User: The target is holo-[acyl-carrier-protein] synthase: MKLVHGIDLVEIASTERLLNEPKDHHLKRCFTPAEQLSAGTGFERAAKLSGRFAAKEAVMKALGTGFGNGIGFLDIEVTTLQSGQPQITLFREAEKLANSYGISSWIVSTSHEAGFAVASVIGLGHDHRDDV

The starting nanobody, numbered sequentially, is: DVQLVESGGGLVQAGGSLRLSCAASGFPVLFYEMYWGRQAPGKGREWVSGISLLHGSTAYASSVKGRFTISRDNAKNTLYLQMNNLKPEDTALYYCARGWFGPGARFYWGQGTQVTVSS

Predicted starting complex, target first:
Amino acid sequence: MKLVHGIDLVEIASTERLLNEPKDHHLKRCFTPAEQLSAGTGFERAAKLSGRFAAKEAVMKALGTGFGNGIGFLDIEVTTLQSGQPQITLFREAEKLANSYGISSWIVSTSHEAGFAVASVIGLGHDHRDDV
Amino acid sequence: DVQLVESGGGLVQAGGSLRLSCAASGFPVLFYEMYWGRQAPGKGREWVSGISLLHGSTAYASSVKGRFTISRDNAKNTLYLQMNNLKPEDTALYYCARGWFGPGARFYWGQGTQVTVSS
Repeated sequence: MKLVHGIDLVEIASTERLLNEPKDHHLKRCFTPAEQLSAGTGFERAAKLSGRFAAKEAVMKALGTGFGNGIGFLDIEVTTLQSGQPQITLFREAEKLANSYGISSWIVSTSHEAGFAVASVIGLGHDHRDDV
Repeated sequence: DVQLVESGGGLVQAGGSLRLSCAASGFPVLFYEMYWGRQAPGKGREWVSGISLLHGSTAYASSVKGRFTISRDNAKNTLYLQMNNLKPEDTALYYCARGWFGPGARFYWGQGTQVTVSS
């Protein structure tokens, strides 16, 4: 079994500043339509989006690419199950990289408190010897 | 208009240091993914370093990790590359970029600043 881990912390005020910028639709640059919709429209929106942003960065750390080396924020989608539990889906280059490591599933947890949001992610996969 | 202007290049002896600057206008650097790249004579473009929006998570090419440091000053809207322990292999035209990976990828590039490392 292969296991990778990433963690990231995001200041919610920074997300609020990004969302309030009157030029450029930064929301669309960083978040999928599903992520935008499920964050709602109330005062919790910035905290929920901060948790998703942190989760995306944590995935990038877990895959060892760091930011900007071929994987973008829209290649990682963080949605919420009806239970309230967050779920990660990868696309395009992020999906390809995870597959190359044999990572097939993700566990994510998010929380926010005291003006910060945190995300922890674990990527799980099968040992290639077990699959052959 | 998006504009990126690099400066701080020059001739330096091996083992020396340089600090490159990239003055950005037309957009706030805080809200964008920013990069340094380089192109050595007779070679293709090489990604050197990147800095994420907001928090400023950083990443480096293996060839420069531990020697180069990317940073930014949001008040001056400027990106920096501190280059230490320079080697002749670091000789290249260095340019900064505002970029976007994933769907709708677009890059805006500066003209670059020349760095020449003599042995």

Advisor: Every structure and binding effect described here is predicted by computation, not measured.

User: What does A59F in the binder's CDR2 do?

Advisor: Predicted affinity is higher, so the edit is kept. Alanine reaches only target G66, while phenylalanine also lies against K61 and T65. The ring probably buries more surface, although binder Y35 and S52 lose contact with target F67.

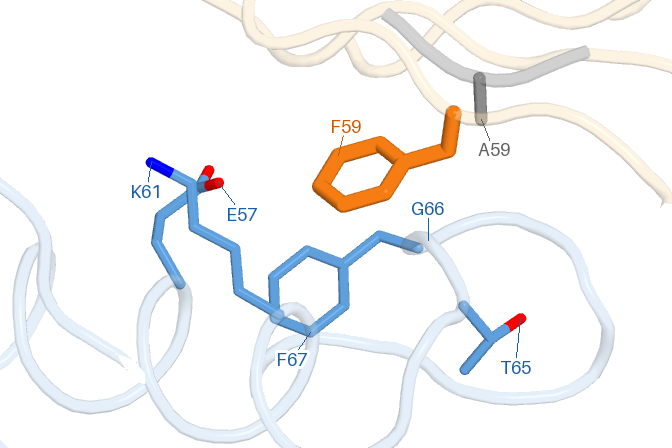
A59F near target E57, K61, T65, G66 and F67, with the old side chain gray, the new one orange and target residues blue. Only one of the repeated predictions is pictured each time, with dashes for its possible hydrogen bonds; the discussion ignores those that don't recur across predictions.

User: What about G26A with Y32V in CDR1?

Advisor: Predicted affinity is much lower. Binder G26 has no lasting contact, but Y32 rests against target H26 and R29. The variant cannot be placed reliably. Valine may be too short to replace the ring, or the loop may need glycine's flexibility.

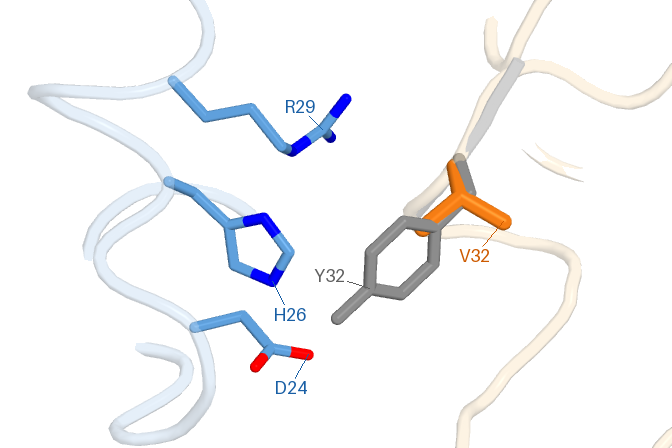
Y32V laid onto the earlier pose, near target D24, H26 and R29.

User: And L54W with F59N?

Advisor: This pair also gives much lower predicted affinity, with no dependable binding arrangement. Binder L54 fits against helical target residues S14 and L18, where tryptophan may be too bulky. Asparagine also removes the ring beside target K61, T65 and G66, so either edit could be responsible.

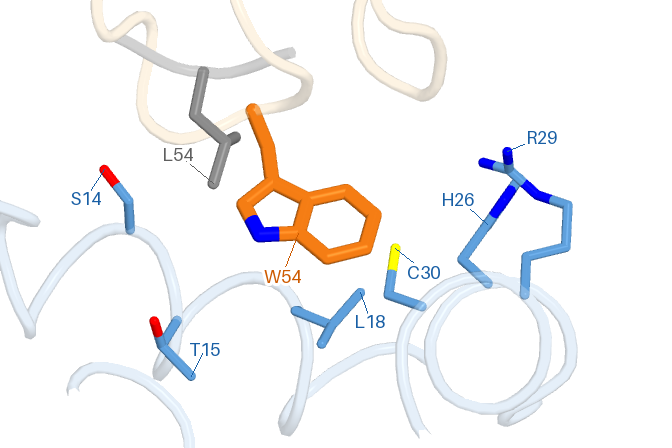
L54W near target S14, T15, L18 and H26.

User: How do Y32S and F101Y fare?

Advisor: They leave predicted affinity far lower, and the binder's position uncertain. Serine removes the ring that meets target H26 and R29. In CDR3, F101 lies along target G68, G70 and I71, where an added hydroxyl might fit poorly. The effects cannot be separated.

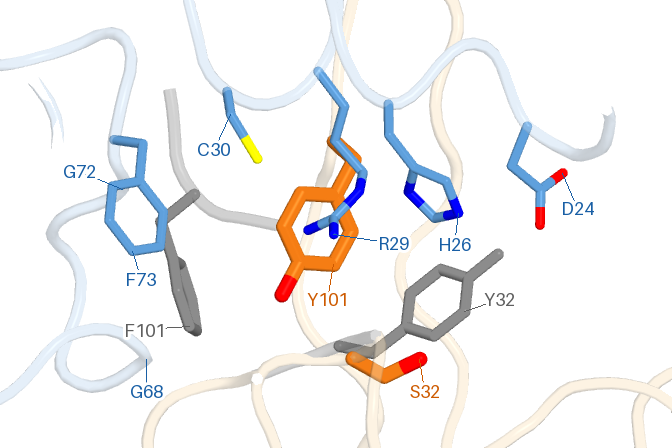
F101Y and Y32S laid onto the earlier pose, near target H26, R29, G68 and F73.

User: What happens with Y32T and F59Q?

Advisor: Again predicted affinity is much lower. The binder gives up aromatic rings facing both target H26 and R29 and the patch around target T65. Smaller polar side chains plausibly cover these surfaces less well, but there is no trustworthy structure to confirm it.

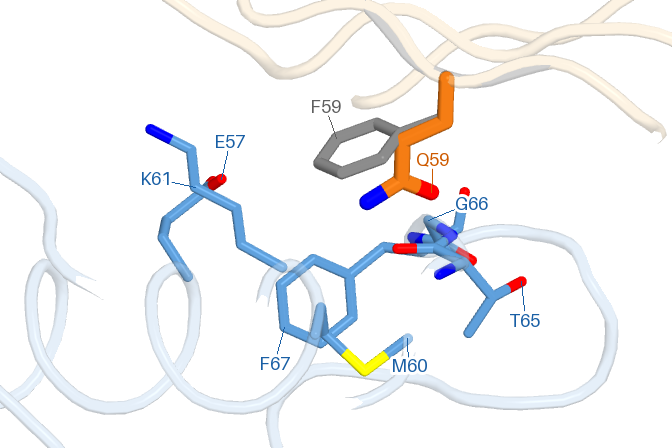
F59Q laid onto the earlier pose, near target K61, T65 and G66.

User: And E33G with F101T?

Advisor: Predicted affinity is lower than for the best design so far. Binder E33 forms a salt bridge with target R29 and touches F73, whereas glycine only grazes target F67. Binder T101 meets target R29 and F67 instead of G68, G70 and I71. A new hydrogen bond from binder W47 to the target F67 backbone apparently does not offset the combined loss of charge and ring.

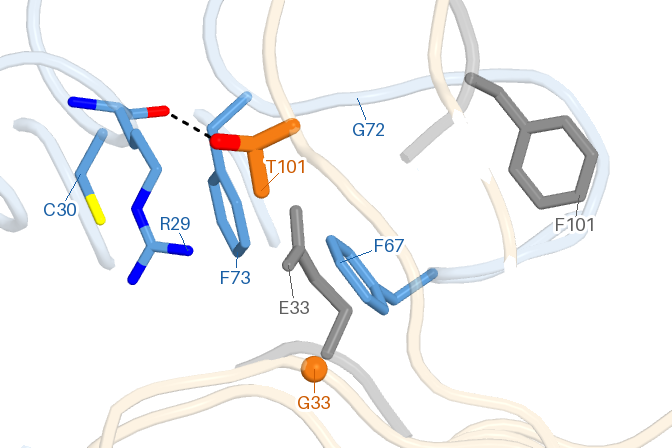
F101T and E33G near target R29, F67 and F73, with the old binder laid onto the new pose.

User: What does W100D do alone?

Advisor: Predicted affinity is about the same, and W100 stays. This CDR3 tryptophan leans on target R29 and L74, while aspartate makes no persistent contact. The large ring therefore seems to add little overall.

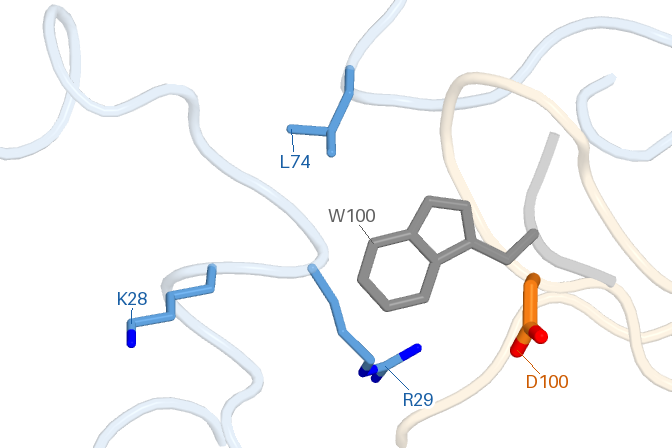
W100D near target K28, R29 and L74.

User: And F59Y?

Advisor: It leaves predicted affinity essentially unchanged, so F59 stays. Tyrosine still meets target T65 and G66, trades K61 for M60, and hydrogen-bonds to E57. Binder L54 and F101 also gain contacts with target F53 and N69, respectively. The new bond may only repay the cost of stripping water from its polar partners.

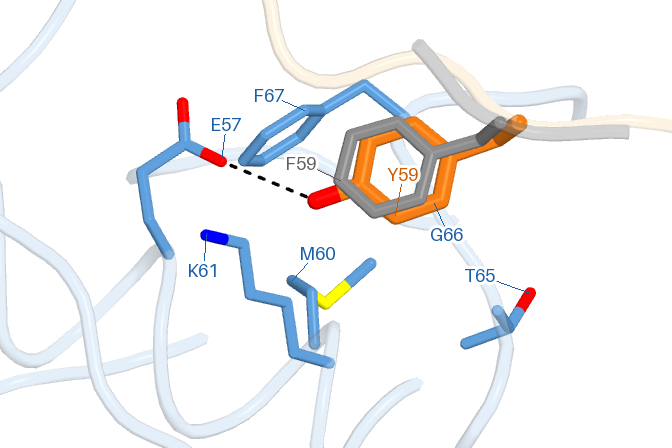
F59Y near target E57, M60, K61, T65 and G66.

User: What comes of P28E with F59A?

Advisor: Predicted affinity is higher, making this the best design so far. Binder A59 again touches only target G66. Binder P28 has no regular partner, and its glutamate replacement sits near the like-charged target E21, so neither site's contacts explain the gain. Elsewhere, binder H55 gains packing and a hydrogen bond with target D8, and binder L54 reaches target F53, suggesting that CDR2 settles more favorably.

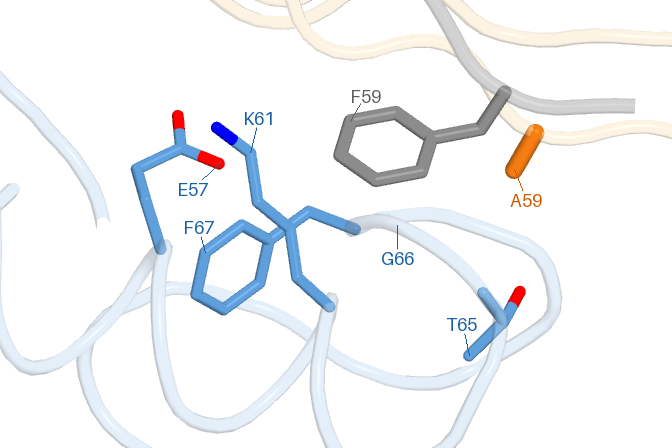
F59A near target K61, T65 and G66.

User: From there, what about T58N with A59Y?

Advisor: This step lowers predicted affinity. Binder T58 brushes target G66, and asparagine loses that touch. Tyrosine exchanges target G66 for M60 and a hydrogen bond to E57. Since tyrosine is tolerated earlier, T58N or the changed background may be the cause, but neither is isolated.

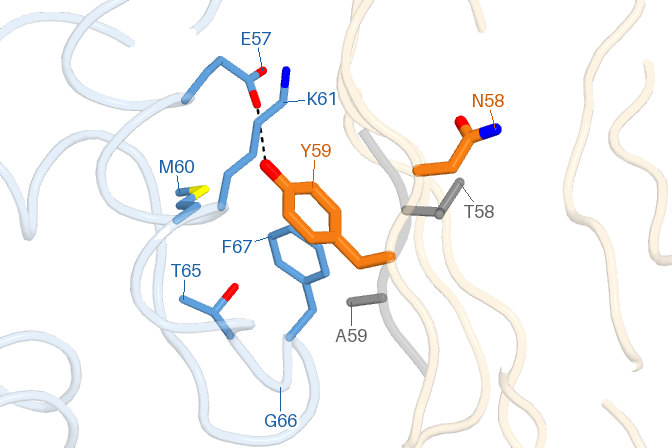
A59Y and T58N near target E57, M60 and G66.

User: And L53A with H55S?

Advisor: Predicted affinity is far lower, and no reliable complex emerges. Binder L53 nestles among hydrophobic target L18, F53 and F73. Binder H55 hydrogen-bonds to target D8 and lies against F53 and E57. Shortening both probably leaves a gap and removes a polar anchor.

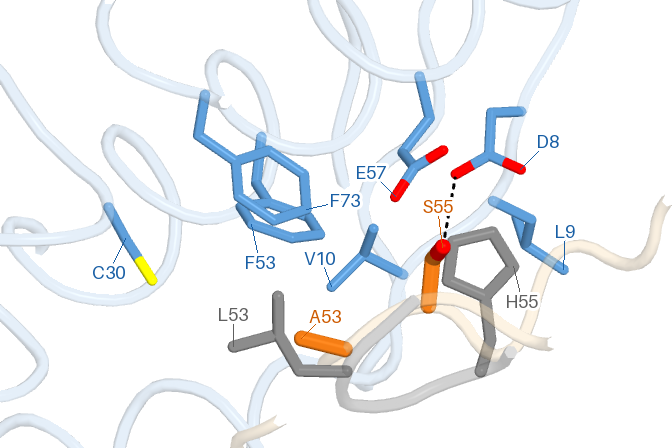
H55S and L53A near target D8, F53, E57 and F73.

User: What does G102E in CDR3 do?

Advisor: On its own, it makes predicted affinity much lower. Glycine just skims target D75. Glutamate contacts target R29 and L74, while binder E33 loses target F73. Added bulk may distort the loop, or the negative charge may be unwelcome near target D75.

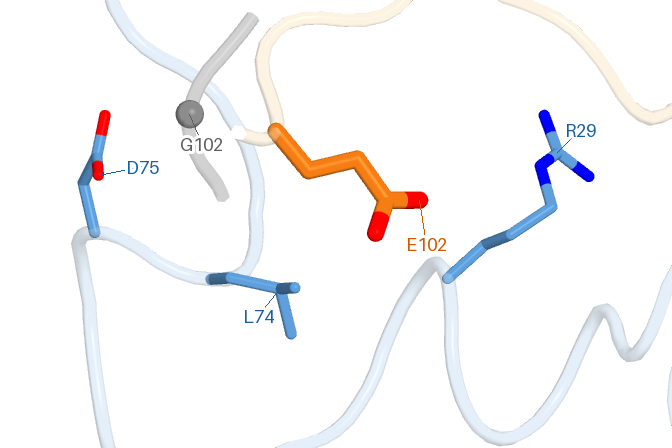
G102E near target R29, L74 and D75.

User: How about L53P with A59R?

Advisor: Much lower predicted affinity follows, with no convincing placement. Proline removes the leucine facing target L18, F53 and F73 and may strain CDR2. Arginine replaces a small residue beside target G66 with a long, positive one that target K61 could repel. Either might contribute.

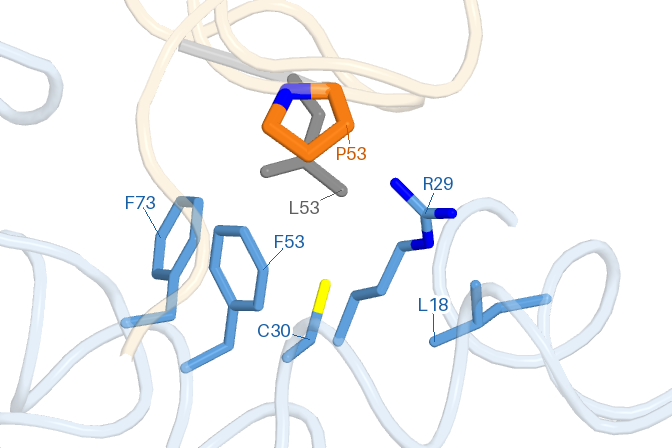
L53P near target L18, F53 and F73.

User: And A59S with A105S?

Advisor: Predicted affinity is higher, and both edits carry forward. Binder S59 keeps the contact with target G66 and adds a hydrogen bond to the F67 backbone. Binder position 105 has no stable contact before or after. Binder K65 now bonds to the target G64 backbone, and binder W100 reaches target D24. Binder E28 is no longer close to target E21, though binder Y32 loses target R29. A small hydroxyl plausibly suits this glycine-rich target loop's exposed backbone, but A105S could help indirectly.

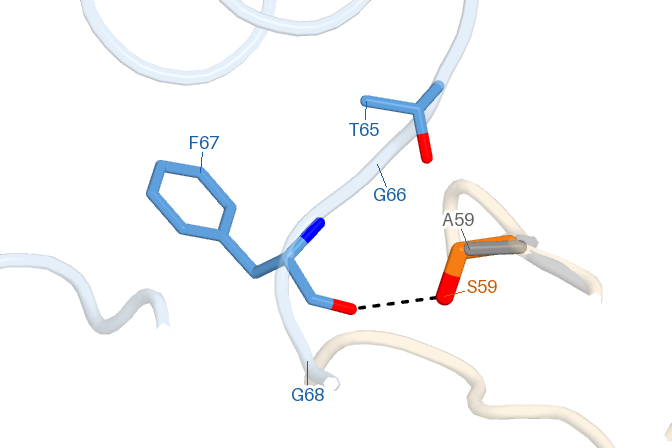
A59S near target T65, G66, F67 and G68.

User: What about S57L with W100D?

Advisor: Predicted affinity is far lower. Binder S57 hydrogen-bonds to target E57, whereas leucine rests against target K61. Binder D100 replaces tryptophan's packing against target D24 and R29 with a salt bridge to R29. CDR1 gains contacts with target R17, H26 and R29 but loses those with D24 and F73. Because W100D alone is neutral in an earlier background, S57L is the likelier cause.

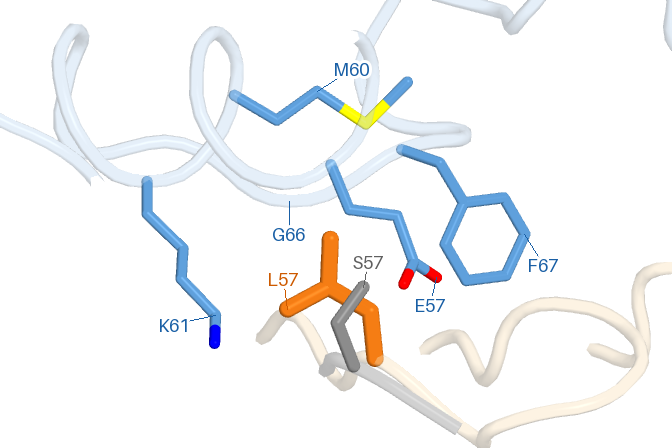
S57L near target E57, M60 and K61.

User: Which design is best overall?

Advisor: The one carrying P28E, A59S and A105S: DVQLVESGGGLVQAGGSLRLSCAASGFEVLFYEMYWGRQAPGKGREWVSGISLLHGSTSYASSVKGRFTISRDNAKNTLYLQMNNLKPEDTALYYCARGWFGPGSRFYWGQGTQVTVSS

Its predicted affinity is much higher than the starting design's, and its interface is modelled with moderate confidence.

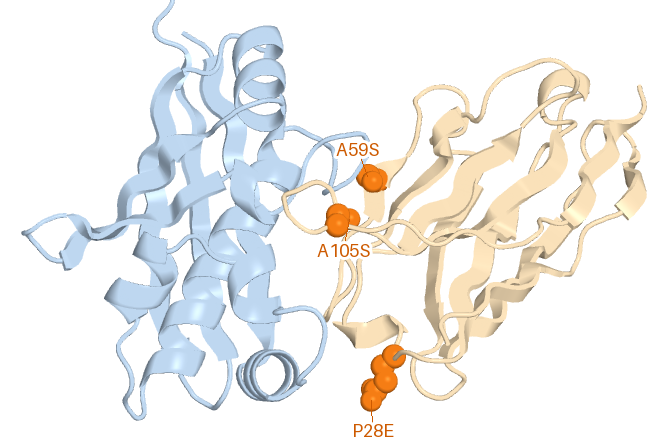
The whole final complex, with the target pale blue, the binder pale orange and side chains that differ from the start as orange spheres.

User: What does this target want from a binder?

Advisor: The predictions favor a CDR2 with a hydrophobic center and polar edges. Leucines at binder 53 and 54 cover the patch around target L18 and F53. Binder H55 hydrogen-bonds to target D8, and binder S52 and S57 to target E57. They also favor aromatic binder Y32 by target D24 and H26, acidic binder E33 opposite target R29, and binder F101 along target G68 to I71. Most of this support comes from paired edits, so individual contributions remain uncertain.

Binder position 59 is more permissive. Phenylalanine and tyrosine both do well in one background, while the best design uses serine to bond to the target backbone. Binder W100 appears replaceable where it is edited alone.

The predictions argue against glutamate at binder 102 and, less directly, against removing the ring at 32, alanine or proline at 53, a shorter side chain at 55, and extra bulk at 54 or 57.